Scientist: How does a small helical binder hold on to a surface where alanine and leucine lie among charged and polar side chains? It has to cover the greasy parts without stranding the polar ones.

Colleague: That is the problem on this MarR family winged helix-turn-helix transcriptional regulator from Microbacterium sp. The site is mostly helical, with a short strand and loop alongside. All structures and binding effects here are computed, not measured.

Scientist: The target sequence is: MKMDAATVTATDETAIRFTLVVERLVRHLRAVASADGMSTTASSVLARLRDSGPQRITVLARSEGVSQPALTQLADRLVTEGYAVRVSSPDDGRVVLVDVTAHGLAALEQRHHDRVARLDALVAGLGDDDRAALEAALPALERLVDIAAARK

The 89-residue starting minibinder is: SEEKKRKIEEELKKIVKKMSKIKLSLEAKKAFLELIQLLHKYIEKKGKEREEILKKMKELLKKGEKIFSEESEEARELFEEFKELVKKA

Backbone model:
Amino acid sequence: MKMDAATVTATDETAIRFTLVVERLVRHLRAVASADGMSTTASSVLARLRDSGPQRITVLARSEGVSQPALTQLADRLVTEGYAVRVSSPDDGRVVLVDVTAHGLAALEQRHHDRVARLDALVAGLGDDDRAALEAALPALERLVDIAAARK
Amino acid sequence: SEEKKRKIEEELKKIVKKMSKIKLSLEAKKAFLELIQLLHKYIEKKGKEREEILKKMKELLKKGEKIFSEESEEARELFEEFKELVKKA
């Protein structure tokens, strides 16, 4: 037996508490009424276009795990809102790609800024000891994120 | 012109990408994001609406000089790059 029952039980309780806290905090930061009204899928598509450049609807749909008609509908809304544009592929003019605009990139950055501001306001409500404890934990949290990214 | 708008939009995209990679105070980022939205509207609008946007943009740029004076040199350089883009528009 590699771990005793007490050690496993303490690890499980910590993991349970951590999961609940993280889920609730993330839900709060994502509160429904973002000023721009942008959905999670919309922001994900815009971020992918930012990072990877113009993409076909079929590629975006597959990457987002949604149907092509659903992504086409989303793309239409993004274009109407000025967050995206349709462009011709330089390799084949018959191929239509979706790309993000500067307005779309700024909207994406605004979402990030709003989340940071919300968290900052919550942190401002902590006492000095709790704030220090939270800051001290950040390196470990960053390593946890790195471990998760490495496992895919 | 259509070509001028495309060139301005491409340069603006570059500025937004650079902004996302540098450290900015919350105040500086808020100001910069507002300036980006104003410039985007400015290149699309005409007449009195365009003039009103330019006035708002000039006021925020002046305020931004104070805000960005306390930021990193990289942030100040990006702000200057934005100001040059506004002149081209």
């Amino acid at each position: 037996m590699k771990m005793d029952a007490a050690t496993v039980t303490a690890t499980d309780e910590t993991a349970i508490r951590f999961t609940l806290v993280v889920e609730r905090l993330v839900r709060h930061l994502r509160a429904v009424a973002s000023a721009d009204g942008m959905s999670t899928t919309a922001s994900s598509v815009l971020a992918r276009l930012r990072d990877s450049g113009p993409q076909r609807i079929t590629v975006l749909a597959r990457s987002e795990g949604v149907s092509q008609p659903a992504l086409t509908q989303l793309a239409d809304r993004l274009v109407t809102e000025g967050y995206a544009v349709r462009v011709s592929s330089p390799d084949d003019g018959r191929v239509v790609l979706v790309d993000v605009t500067a307005h779309g990139l700024a909207a994406l950055e605004q979402r990030h800024h709003d989340r940071v501001a919300r968290l900052d306001a919550l942190v401002a409500g902590l006492g000095d000891d709790d704030r220090a404890a939270l800051e001290a934990a950040l390196p470990a949290l960053e390593r946890l994120v790195d471990i998760a990214a490495a496992r895919k | 012109s259509e070509e001028k708008k495309r060139k301005i939009e491409e340069e603006l995209k570059k500025i937004v990408k650079k902004m996302s990679k540098i450290k900015l105070s919350l105040e500086a980022k808020k100001a910069f994001l507002e300036l980006i939205q104003l410039l985007h509207k400015y290149i699309e609008k005409k007449g009195k609406e365009r003039e009103e946007i330019l006035k708002k943009m000039k006021e925020l740029l002046k305020k931004g000089e104070k805000i960005f004076s306390e930021e990193s040199e990289e942030a100040r350089e990006l702000f200057e790059e934005f100001k040059e883009l506004v002149k081209k528009a």

Each variant is compared with the parent sequence, the best design so far. What does L33T do in the binder's second helix?

Colleague: It is predicted to be harmful. Leu33 lies against the target's Ala106, Glu109, Gln110 and His113, and with threonine the complex cannot be placed reliably. A shorter, more polar side chain probably covers that patch poorly.

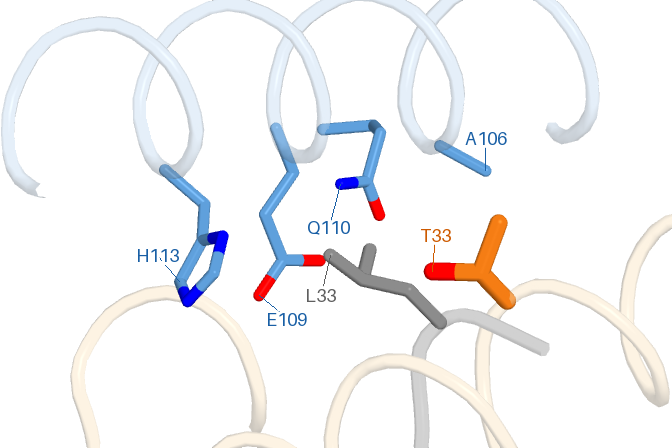
L33T beside target Ala106, Glu109, Gln110 and His113, with the old side chain gray, the new one orange and target residues blue. These views use one predicted model apiece and draw its polar contacts as dashes; the text follows the consensus of the predictions, so the two can differ.

Scientist: And K13P, in the first helix?

Colleague: That is also predicted to be harmful. Lys13 forms a salt bridge with the target's Asp99, hydrogen bonds to the Val100 backbone and touches Thr101, Ala102 and Leu105. Proline, which lacks that charge and reach and can distort helices, gives no dependable arrangement.

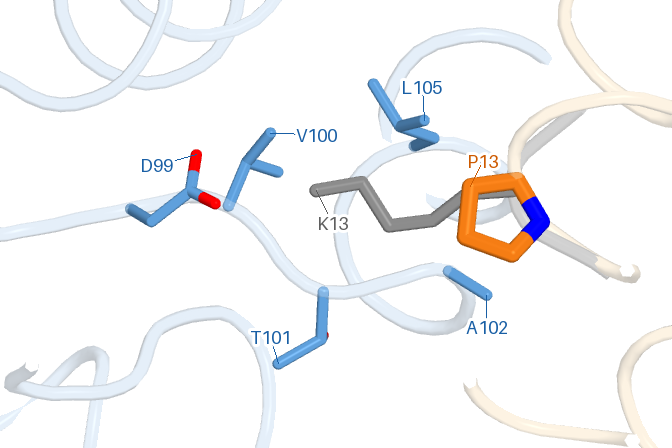
K13P laid onto the earlier design's pose, near target Asp99, Val100 and Leu105.

Scientist: What about E9D, in the same helix?

Colleague: This replacement is predicted to be very helpful. Asp9 keeps the hydrogen bond that Glu9 makes to the target's Ala102 backbone and adds contact with Thr101. The shorter side chain may fit the loop more closely, although the binder's Glu10 now approaches the like-charged Asp99 on the target. This variant becomes the parent sequence.

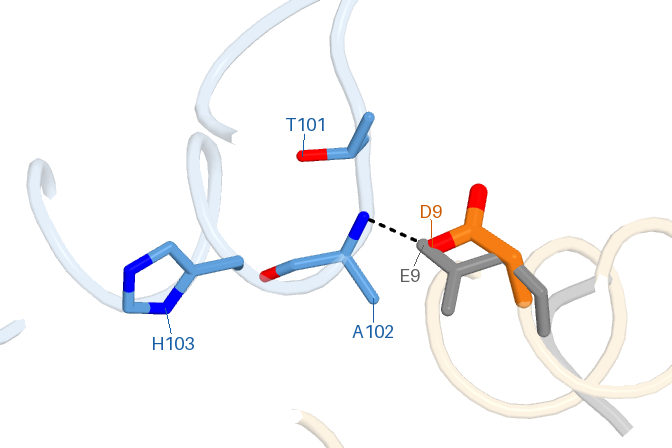
E9D beside target Thr101, Ala102 and His103.

Scientist: What happens with K13L?

Colleague: The predicted effect is harmful. Leucine still touches the target's Ala102 and Leu105, but loses Asp99, Val100 and Thr101. The binder's Asp9 also loses its hydrogen bond, while Glu10 leaves Asp99. Hydrophobic contact alone apparently cannot replace lysine's charged tip.

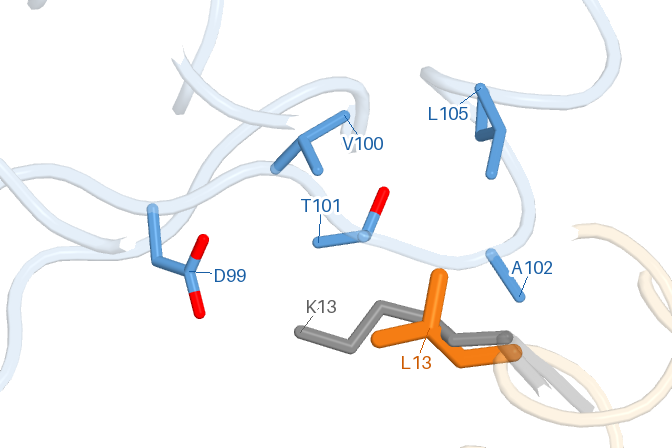
K13L near target Asp99, Val100, Ala102 and Leu105.

Scientist: How does S20N fare, farther along the first helix?

Colleague: It is predicted to be harmful. Ser20 rests against the target's Glu109, and asparagine keeps that contact while adding a hydrogen bond to it. The contacts do not explain the setback.

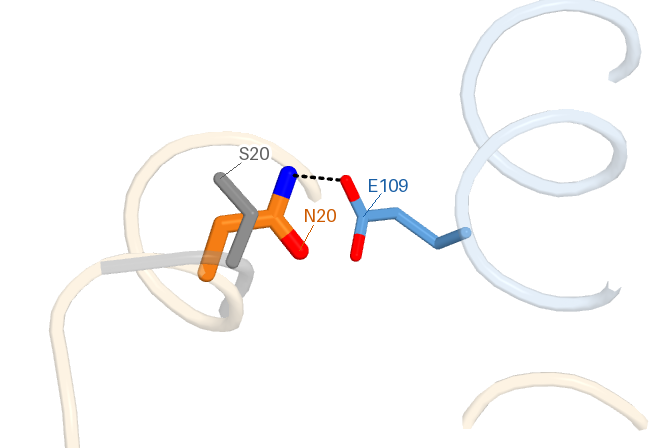
S20N beside target Glu109.

Scientist: And K13P, now with Asp9 present?

Colleague: Here it is predicted to be very harmful. Again no trustworthy pose emerges, so Asp9 does not appear to compensate for losing lysine's links to the target's strand and loop.

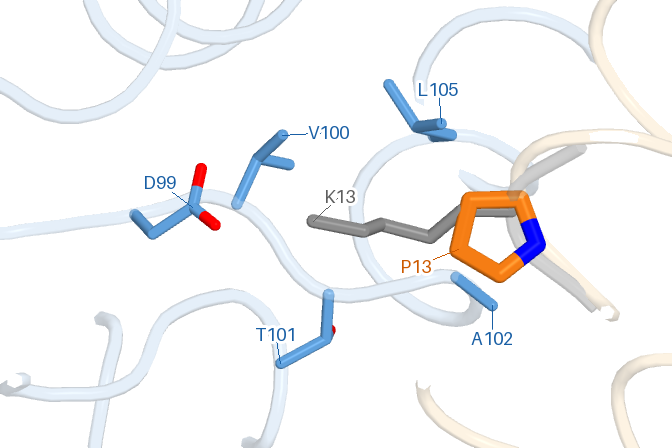
K13P overlaid on the earlier design's pose, with target Asp99, Val100, Thr101, Ala102 and Leu105.

Scientist: What does H40I do in the second helix?

Colleague: Isoleucine is predicted to be helpful, and it is carried forward. Like His40, it touches the target's His103, while the binder's Leu33 loses contact with Ala106. A compact nonpolar side chain may suit the histidine ring better, though the contacts alone do not show why.

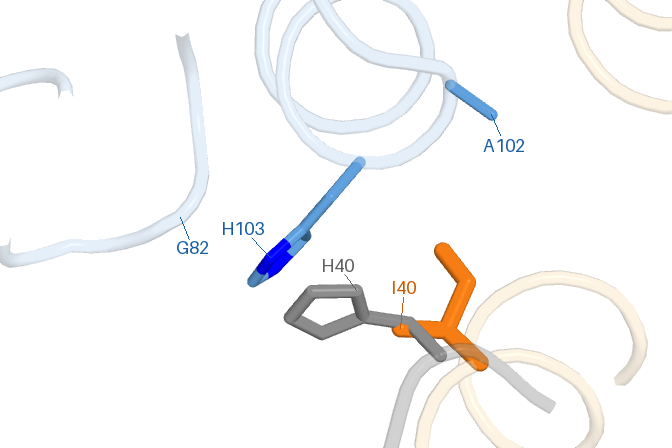
H40I with target Gly82, Ala102 and His103.

Scientist: What about L33Y?

Colleague: The prediction is that it is very harmful. Leucine sits against the target's Glu109, Gln110 and His113, whereas tyrosine leaves the pose uncertain. Taken with threonine, this suggests a space suited to leucine's size and nonpolar character.

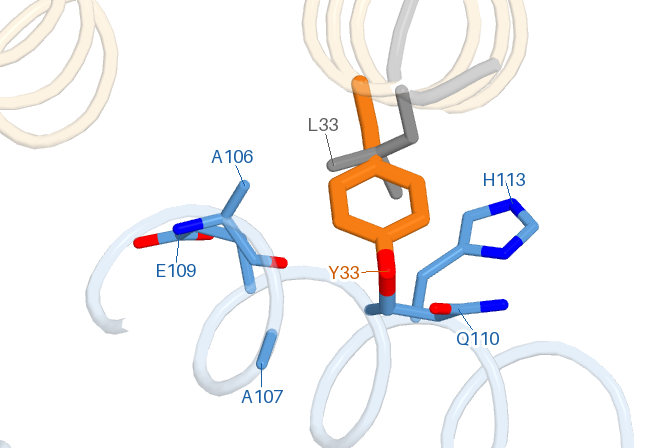
L33Y near target Ala106, Glu109, Gln110 and His113.

Scientist: And L26K/K30S, both in the second helix?

Colleague: Together they are predicted to be harmless, with no real gain, so the parent sequence stays. Leu26 has a backbone hydrogen bond with the target's His113 and touches Val116, Ala117 and Asp120. Lysine trades these for a salt bridge to Asp120, while Ser30 only grazes the His113 that Lys30 leans on. Gains and losses may cancel.

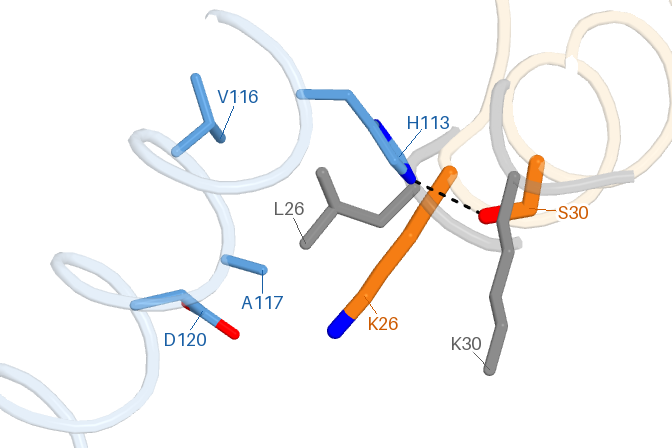
L26K/K30S with target His113, Val116, Ala117 and Asp120.

Scientist: How does I40M compare?

Colleague: Methionine is predicted to be harmful. It retains isoleucine's contact with the target's His103 and also reaches Ala102. Its greater flexibility may cost more than the extra contact returns.

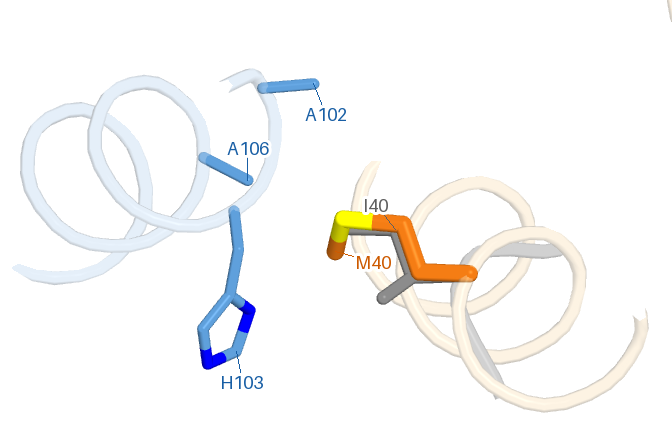
I40M near target Ala102, His103 and Ala106.

Scientist: What about L12Q, in the first helix?

Colleague: That replacement is predicted to be very harmful. Leu12 covers the target's Ala102, and with glutamine the binder has no well-defined placement. An alanine methyl group offers an amide no hydrogen bond, which may be why leucine suits it better.

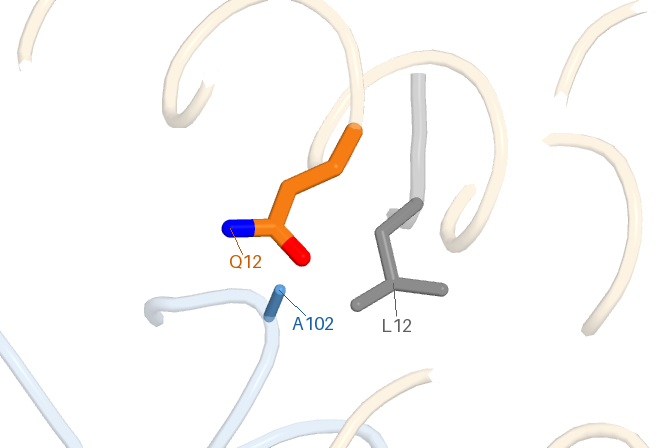
L12Q beside target Ala102.

Scientist: What comes of Q37F/L61I?

Colleague: The pair is predicted to be helpful and joins the parent sequence. In the second helix, Gln37 only brushes the target's His103, Ala106 and Ala107, whereas phenylalanine settles against them and Gln110. Position 61, in the third helix, makes no lasting target contact with either side chain. The ring covering those alanines is a plausible explanation, but neither replacement is tested alone.

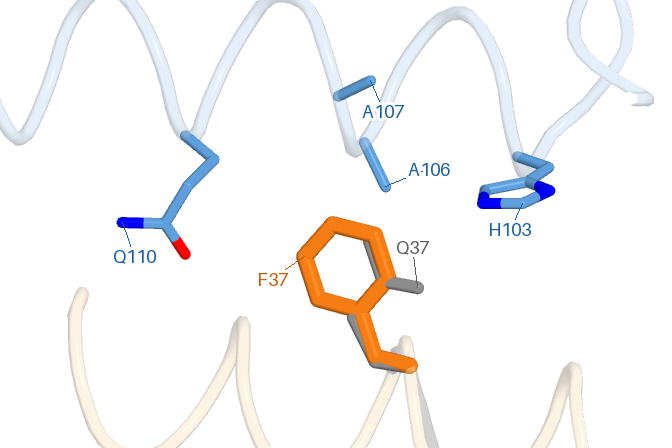
Q37F with target His103, Ala106, Ala107 and Gln110.

Scientist: And V16A/L33D?

Colleague: This combination is predicted to be very harmful. In the parent sequence, Val16 in the first helix meets the target's Leu105, and Leu33 meets Glu109, Gln110 and His113. The variant has no reliable pose. Alanine offers less nonpolar surface and aspartate may repel Glu109, but their effects cannot be separated.

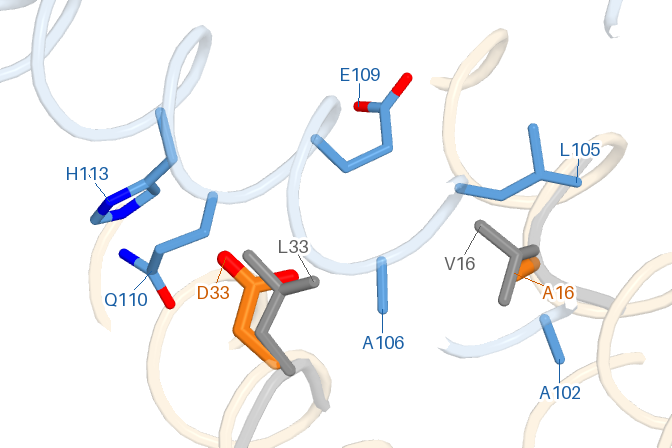
V16A/L33D laid onto the earlier design's pose, near target Leu105, Glu109, Gln110 and His113.

Scientist: What does S20Y do?

Colleague: It is predicted to be harmful. Tyrosine keeps serine's contact with the target's Glu109 and extends to Arg50. The binder's Lys29 also presses closer against Glu109, and Glu10 leaves Asp99. These changes do not explain the loss, though both tyrosine and asparagine doing worse suggests a preference for a small side chain.

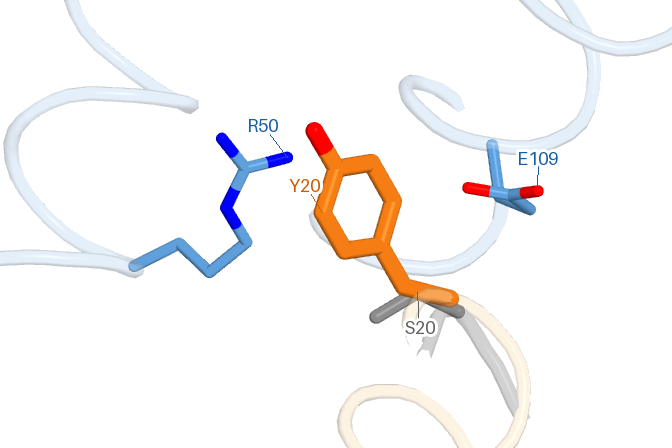
S20Y beside target Arg50 and Glu109.

Scientist: And D9V/K29P?

Colleague: Their joint effect is predicted to be very harmful. Asp9 touches the target's Thr101 and hydrogen bonds to the Ala102 backbone, while Lys29 forms a salt bridge with Glu109 and touches His113. The variant's placement is uncertain. Valine has no polar side chain, and proline removes the charge and may bend the second helix, so either could be responsible.

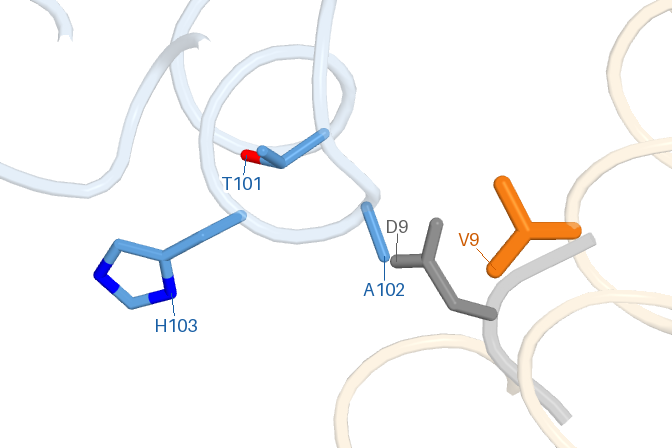
D9V near target Thr101, Ala102 and His103.

Scientist: Which design is best overall?

Colleague: The one carrying E9D/Q37F/H40I/L61I, which is predicted to bind far better than the start, with a confidently modelled interface. Its sequence is: SEEKKRKIDEELKKIVKKMSKIKLSLEAKKAFLELIFLLIKYIEKKGKEREEILKKMKELIKKGEKIFSEESEEARELFEEFKELVKKA

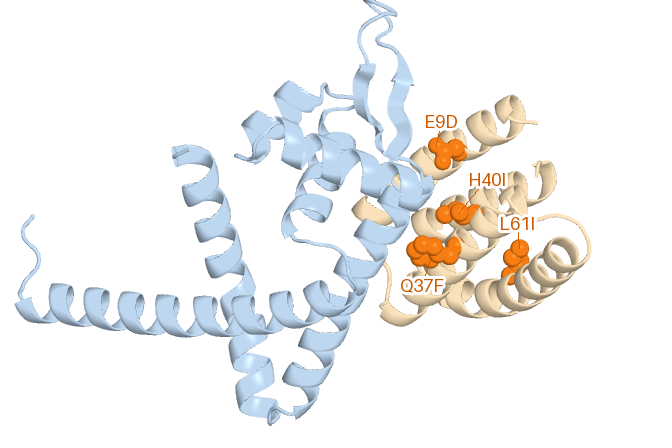
The whole final complex, with the target pale blue, the binder pale orange and side chains that differ from the start as orange spheres.

Scientist: So what does this target want from a binder?

Colleague: The predictions favor polar anchors at the target's strand and loop: the binder's Asp9 for the Ala102 backbone, and Lys13 for Asp99 and the Val100 backbone. Along the target's helix, they favor nonpolar side chains of the right shape, with Leu12 on Ala102, Leu33 beside Glu109, Gln110 and His113, and Ile40 on His103. Phe37 over Ala106 and Ala107, Val16 on Leu105 and Lys29 paired with Glu109 also look useful, though that evidence comes from paired replacements. Position 20 does best as a small serine, while positions 26 and 30 tolerate a joint change.

The predictions argue against proline in the contacting helices, losing the charge at 13, and polar or oversized substitutes for the leucines at 12 or 33 where these were tried. Extra contacts alone are not enough, as Asn20, Tyr20 and Met40 suggest.